Interviewer: The target is a bacterial Gfo/Idh/MocA family oxidoreductase.

Target sequence: MTLRWGIIGCGDVAERKGGPAIWGVKGSELVAVMRRDATKAEDFARRHGARRWYTKAEELLADPEVNAVYVATPPYLHHHYTVKAAEAGKHVMCEKPMAMNVQQCREMITACKEKGVFFRK

Starting binder: DNSEFIEAFFRFLKRYARVNFGGIEPENEEEAELKEALEEFLEKIQEAIDELENGESVSEEREEELLDMFFYLPGGSVSIYFLPQ

Backbone model:
């Protein structure tokens, strides 16, 4: 599969919005999901066919089979996980809002440029 | 190889747009304009997907045009951070 996705924040937003575009299209597969609640992470993985589940984003970002990350956490975590995923060399799709304020948006853009990640709003 | 990646990415965008914007039942002129923008996007991105499936390439300029159309769509859009390869 050309796109091998990890979901950071595998909750209701992920299930309704970005998830269908991951597990429902040719050329994409769901490799891993992460949520801090282990029971919910495991349940999400089982229901949508993810190969692995994690309770820490660092573990998902270290997974060599993951090359793209979909961030669907609560908004106050968008900046943190987008920056961490870009630093790990992953493509990133982050749900809106991108960040809580303009300064965080600039930091996310700067981190992506430093890693050679193409940024689009 | 690159065209396979771009094809997969376009399929993601198409499905995302259909799932998140495809249920618009317009109640005013603004919503009707957005529904038309969505339909134009879906048509154009499907044309690009078909070309890629047939072994053709899509120019960087056309890729940028399709992304601009996608980001014009309202509400629920994602930010995209695409690694160059």
């Amino acid at each position: 599969m050309t796109l091998r996705w990890g979901i950071i924040g595998c909750g209701d937003v992920a299930e309704r919005k970005g998830g269908p575009a991951i597990w429902g299209v040719k050329g994409s597969e769901l490799v891993a999901v992460m949520r801090r609640d282990a029971t919910k992470a495991e349940d999400f993985a089982r229901r949508h066919g993810a190969r692995r589940w994690y309770t820490k984003a660092e573990e998902l970002l270290a997974d060599p089979e993951v090359n793209a990350v979909y961030v669907a956490t609560p908004p106050y975590l968008h900046h943190h996980y987008t920056v961490k995923a870009a630093e790990a060399g992953k493509h990133v799709m982050c749900e809106k809002p991108m960040a809580m304020n303009v300064q965080q948006c600039r930091e996310m853009i700067t981190a992506c440029k430093e890693k050679g990640v193409f940024f689009r709003k | 190889d690159n065209s396979e990646f771009i094809e997969a990415f376009f399929r993601f965008l198409k499905r995302y747009a259909r799932v998140n914007f495809g249920g618009i039942e317009p109640e005013n002129e603004e919503e009707a304009e957005l529904k038309e923008a969505l339909e134009e996007f879906l048509e154009k991105i499907q044309e690009a997907i078909d070309e890629l499936e047939n072994g053709e390439s899509v120019s960087e300029e056309r890729e940028e045009e399709l992304l601009d159309m996608f980001f014009y769509l309202p509400g629920g859009s994602v930010s995209i951070y695409f690694l160059p390869q």

Designer: All structures and binding effects here are computed, not measured.

Interviewer: The first candidate is F12W+L67F. Binder F12, in helix 1, rests against target W5, A21, I22 and M93, while L67, in helix 3, touches target R120. Is the pair harmful or helpful?

Designer: Harmful, by prediction. The tryptophan hydrogen-bonds to the target's G18 backbone but loses M93, while F67 still touches R120. The larger ring may fit this hydrophobic patch less well, though either mutation could be responsible.

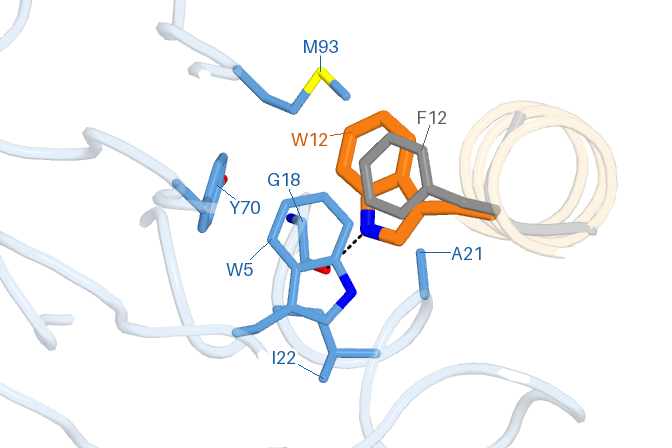
F12W near target W5, G18, A21, I22 and M93, with the old side chain gray, the new one orange and target residues blue. Dashes in these pictures mark polar contacts in a single prediction; the text goes by what most predictions agree on, which may be fewer bonds.

Interviewer: F12H+F82A changes the same ring, plus tail residue F82, which touches target H91 and F118 and pairs backbones with F118. Does it gain or lose affinity?

Designer: It loses a great deal of predicted affinity. Histidine bonds to the target's A21 backbone but gives up I22 and M93, and alanine keeps only H91. Weakening two hydrophobic anchors together probably explains it.

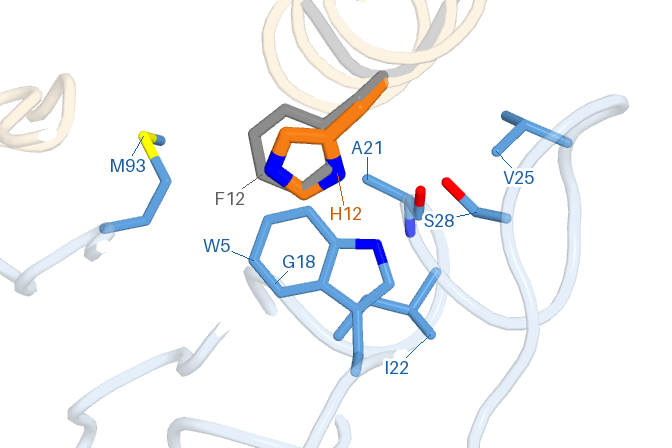
F12H beside target W5, A21, I22 and M93.

Interviewer: Binder Y16, in helix 1, lies against target K17 and G18 and hydrogen-bonds to E95. Binder E64, in helix 3, grazes target R120. Is Y16K+E64K a downgrade?

Designer: Yes, a predicted downgrade. Binder K16 forms a salt bridge with target E95, but the ring's packing disappears, as does binder N20's bond to the target's K17 backbone. K64 still only grazes R120. The new charge pair apparently cannot cover the losses.

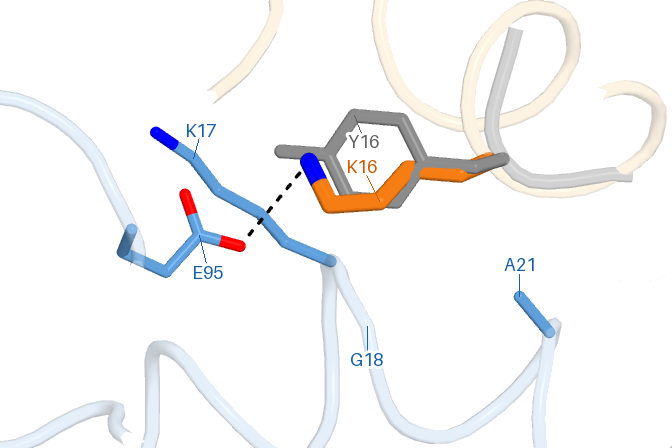
Y16K among target K17, G18, A21 and E95.

Interviewer: F12L+V78W alters that helix 1 phenylalanine and strand residue V78, which sits against target M93, C94 and E95. Does it damage the interface?

Designer: Yes, predicted binding suffers. Leucine keeps the phenylalanine's partners, but W78 moves to target K121, and binder S77 and S79 lose their backbone bonds to target K96 and C94. I suspect the bulky tryptophan disrupts strand pairing.

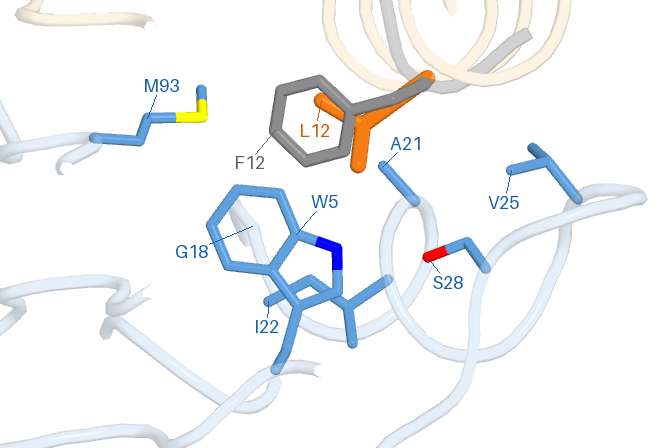
F12L beside target W5, A21, I22 and M93.

Interviewer: Binder R15, in helix 1, touches target A21 and V25, and loop residue S77 pairs backbones with target K96. What happens with R15E+S77E?

Designer: Binding probably stays level, so the starting design remains the current lead. Both glutamates preserve those contacts. They presumably depend on side-chain carbons at 15 and backbone at 77, leaving charge fairly unimportant.

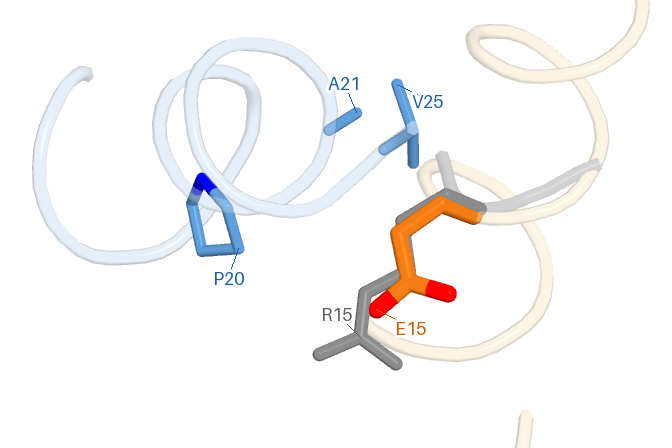
R15E near target P20, A21 and V25.

Interviewer: In helix 1, binder A8 nestles against target T2, L3 and G27, and F9 brushes L3. Would A8R+F9M bind more strongly?

Designer: No, it is expected to weaken. Arginine bonds to the target's M1 backbone, but both it and binder F5 lose target T2. Methionine makes only glancing contacts. This snug spot may suit a small residue at 8, although the mutations aren't separated.

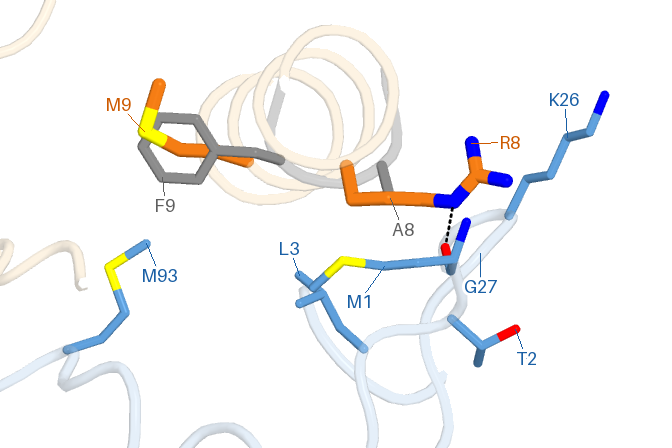
A8R and F9M near target M1, T2, L3, G27 and M93.

Interviewer: F12H+S79W pairs that hydrophobic-patch mutation with one at strand residue S79, which touches target M98 and pairs backbones with C94. Harmful or helpful?

Designer: Neither; the prediction is roughly neutral, and the current lead stays. Tryptophan keeps the serine's contacts and reaches target I109, F119, R120 and K121. Histidine again loses I22, and binder S77 loses its backbone bond. Gains and losses may cancel. Since F12H is tolerated here, F82A looks more suspect in the earlier pair.

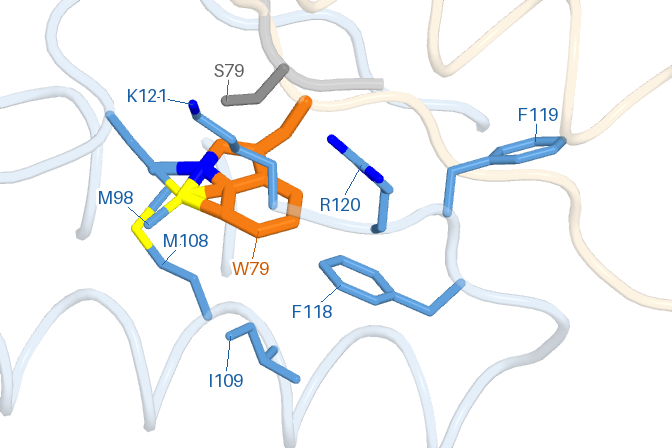
S79W among target M98, I109, F119, R120 and K121.

Interviewer: Binder E63, in helix 3, has no lasting target contact. Tail residue L83 touches target G89, K90, H91 and V117, with a backbone bond to H91. Does E63Q+L83A gain or lose affinity?

Designer: It gains predicted affinity and becomes the current lead. Alanine keeps everything except V117, while Q63 makes no steady contact. Binder P84 picks up target K115, and binder R11 picks up V25. A smaller side chain may let the tail settle better, but neither mutation is isolated.

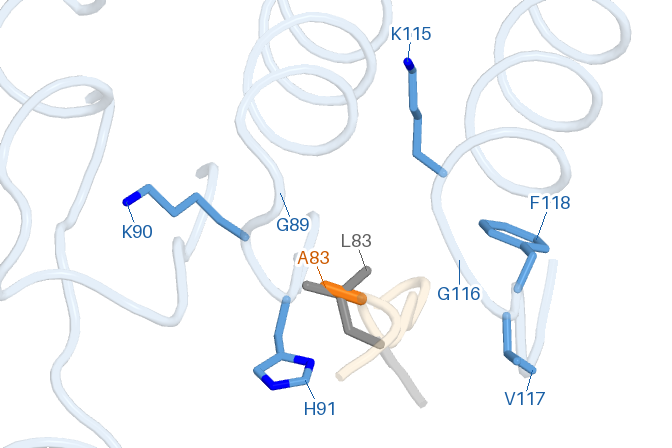
L83A near target G89, K90, H91 and V117.

Interviewer: Take A8R+F12L+E64I+P84A. Binder A8 and F12 hold helix 1 against the target around L3 and W5, E64 now forms a salt bridge with target R120, and P84 touches target K115 and G116. Is this a downgrade?

Designer: Yes, a large predicted downgrade. No reliable binding arrangement emerges, so there are no new contacts to interpret. Disturbing both helices and the tail together may simply be too much.

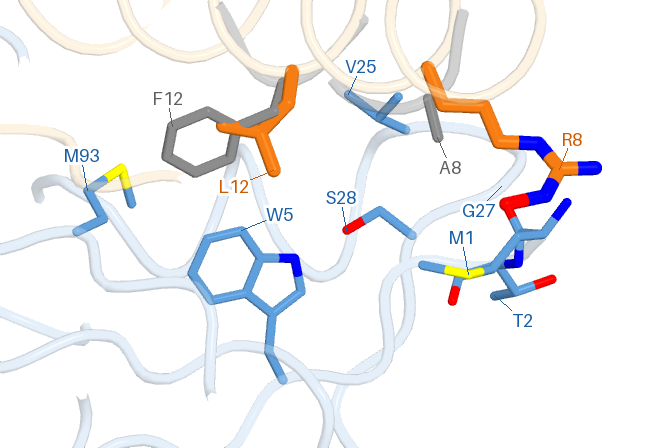
F12L and A8R near target T2, W5, G27 and M93.

Interviewer: Binder F5, in helix 1, touches target T2, L3 and H91. Strand residue Y81 pairs backbones with target V92, bonds to the K115 and G116 backbones, and packs widely, including against A86, C112 and F118. Does F5M+Y81P damage the interface?

Designer: Yes, binding likely suffers in the model. Methionine loses target H91, proline merely brushes V92 and F118, and binder S79 loses its bond to target C94. Proline has no backbone amide hydrogen to donate, which plausibly breaks the strand pairing.

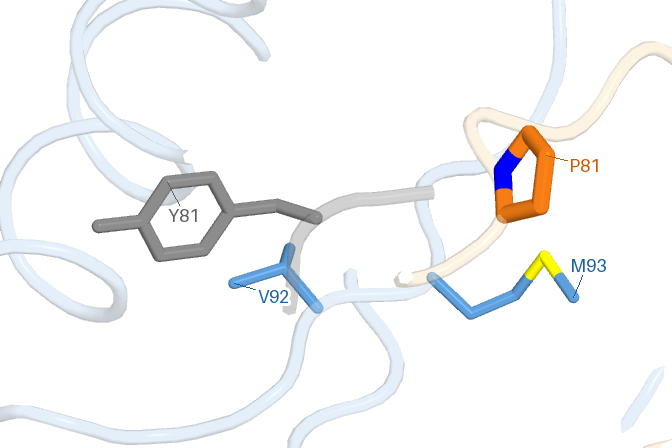
Y81P near target V92 and M93, with the old binder laid onto the new pose.

Interviewer: Binder E31, in helix 2, stays clear of the target, while L67 now touches target F119. What happens with E31N+L67M?

Designer: Predicted binding improves, and this becomes the current lead. Methionine keeps F119, and N31 remains off the interface. Target M93 gains contact with binder Y16 and loses it with F9. Flexible methionine may suit the aromatic neighbour, but the contacts don't clearly explain the gain.

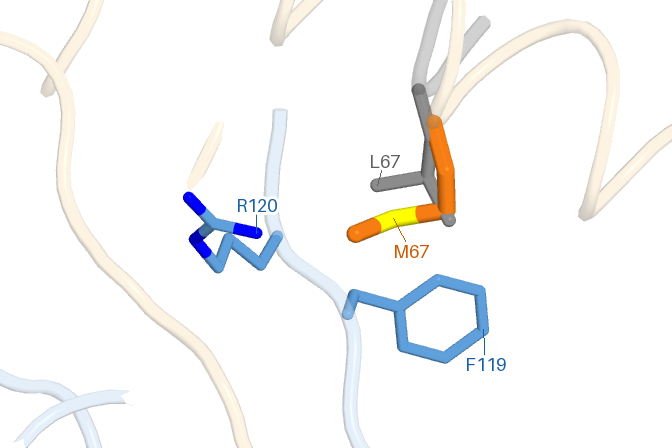
L67M beside target F119 and R120.

Interviewer: In S3N+A37G+P74A+Y81N, binder S3, A37 and P74, one from each helix, lack steady target contacts. Y81 still has its broad packing and its bond to target V92. Would binding get stronger?

Designer: Yes, it is predicted to strengthen, so all four carry forward into the current lead. Asparagine keeps only the backbone bond to V92, and the other three still make no steady contact. The binder shifts: its S77 regains the bond to target K96, and its F82 reaches target G116. Set beside the proline result, this suggests backbone pairing at 81 matters more than the ring, though no single mutation earns the credit.

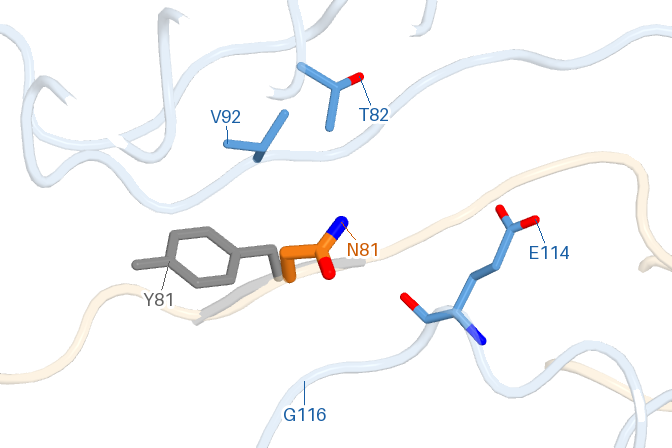
Y81N near target T82, V92 and G116, with the old binder laid onto the new pose.

Interviewer: Consider F10Y+R11Y+E60R+A74F. Binder R11 touches target V25 and K26, despite sharing the lysine's charge. E60, in helix 3, skims target F119, while F10 and A74 have no stable partners. Harmful or helpful?

Designer: Harmful, according to the prediction. Y11 keeps only K26, and the other new residues make no steady contact. The binder shifts, its tail losing target G116 and G89. Removing the like-charge pairing apparently doesn't compensate.

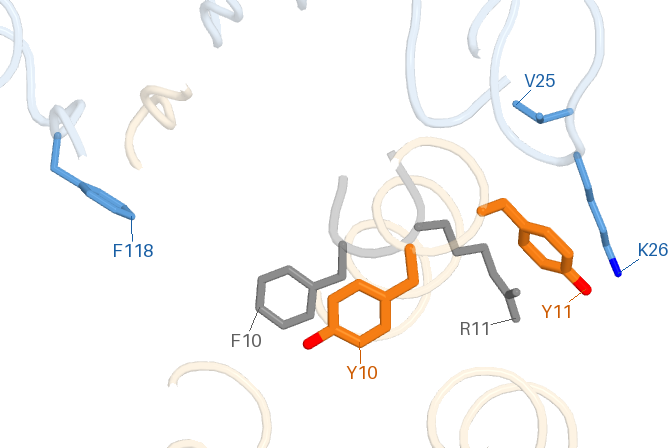
R11Y and F10Y near target V25, K26 and F118.

Interviewer: Neither binder A74 nor terminal Q85 holds a target contact. Does A74E+Q85K gain or lose affinity?

Designer: It loses predicted affinity. Binder E74 forms a salt bridge with target K96, while K85 finds no partner. The pose changes, costing binder S77 its backbone bond to K96 and binder F82 its contact with target G116. The bridge may compete with the strand's preferred alignment.

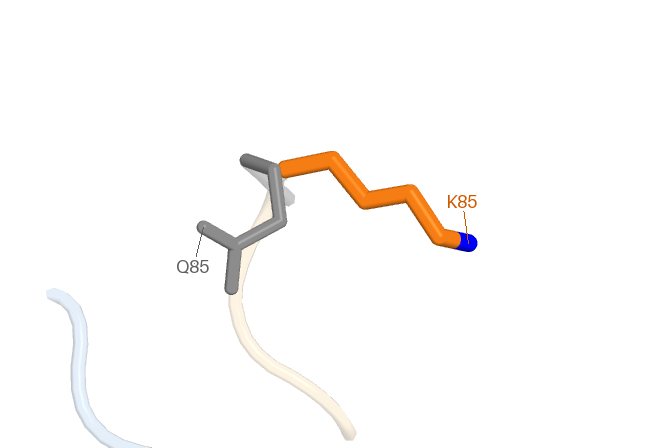
Q85K, with the old binder laid onto the new pose and no target residue close enough to draw.

Interviewer: R11W+S77Q+F82S+A83L changes binder R11, against target V25 and K26; S77, bonded to target K96; and tail residues F82 and A83, which cover target G89 to H91, G116 and F118. Should we call it a downgrade?

Designer: Yes, a severe one in the prediction. Tryptophan keeps only K26, and the other three lose steady contact. The binder moves, and its strand loses target M93 and C94. The starting design accommodates L83, so losing the F82 ring is my likelier suspect.

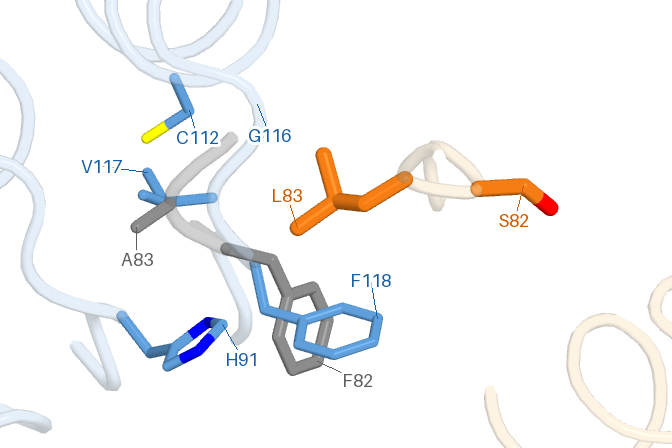
A83L and F82S near target H91, G116 and F118, with the old binder laid onto the new pose.

Interviewer: In F5T+F9I+Q63L+Y72F, binder F5 covers target T2, L3 and H91, F9 grazes L3, Q63 now touches target F119, and Y72, in helix 3, has no steady partner. Does this damage the interface?

Designer: Yes, modelled binding suffers. Isoleucine packs against target L3, but threonine only skims the old partners, and L63 and F72 lack steady contacts. The binder shifts, and its F82 loses target H91 and G116. Threonine is probably too small to replace the ring.

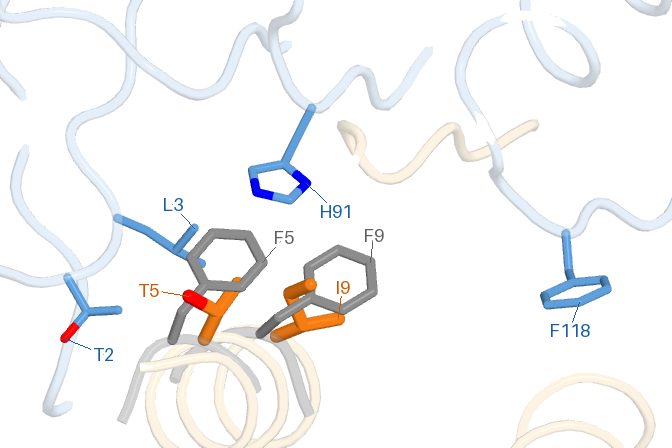
F5T and F9I near target T2, L3, H91 and F118.

Interviewer: Which design is best overall?

Designer: The one carrying S3N+E31N+A37G+E63Q+L67M+P74A+Y81N+L83A. It is predicted to bind far better than the start, with a confidently modelled interface.

Final binder: DNNEFIEAFFRFLKRYARVNFGGIEPENEENAELKEGLEEFLEKIQEAIDELENGESVSEERQEELMDMFFYLAGGSVSINFAPQ

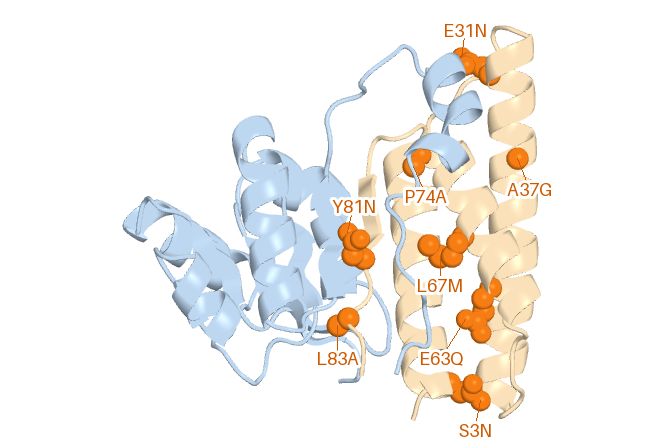
The final complex, with the target pale blue, the binder pale orange and side chains that differ from the start as orange spheres.

Interviewer: What does this target want from a binder?

Designer: The predictions favor a helix and a strand working together, though mutations always come in groups, so individual preferences are inferred. On binder helix 1, they favor phenylalanine at 5 against target L3 and H91, a small residue at 8, phenylalanine at 12 against target W5, I22 and M93, and tyrosine at 16 bonded to target E95. Charge at 15 seems flexible.

Binder 77, 79 and 81 should pair backbones with target K96, C94 and V92, with varied side chains tolerated and compact valine at 78. The tail favors aromatic F82 against target H91 and F118, followed by small A83. The predictions argue against proline in the strand, bulk at 8 or 78, shrinking 5 or 82, and salt bridges bought at the expense of packing or backbone bonds.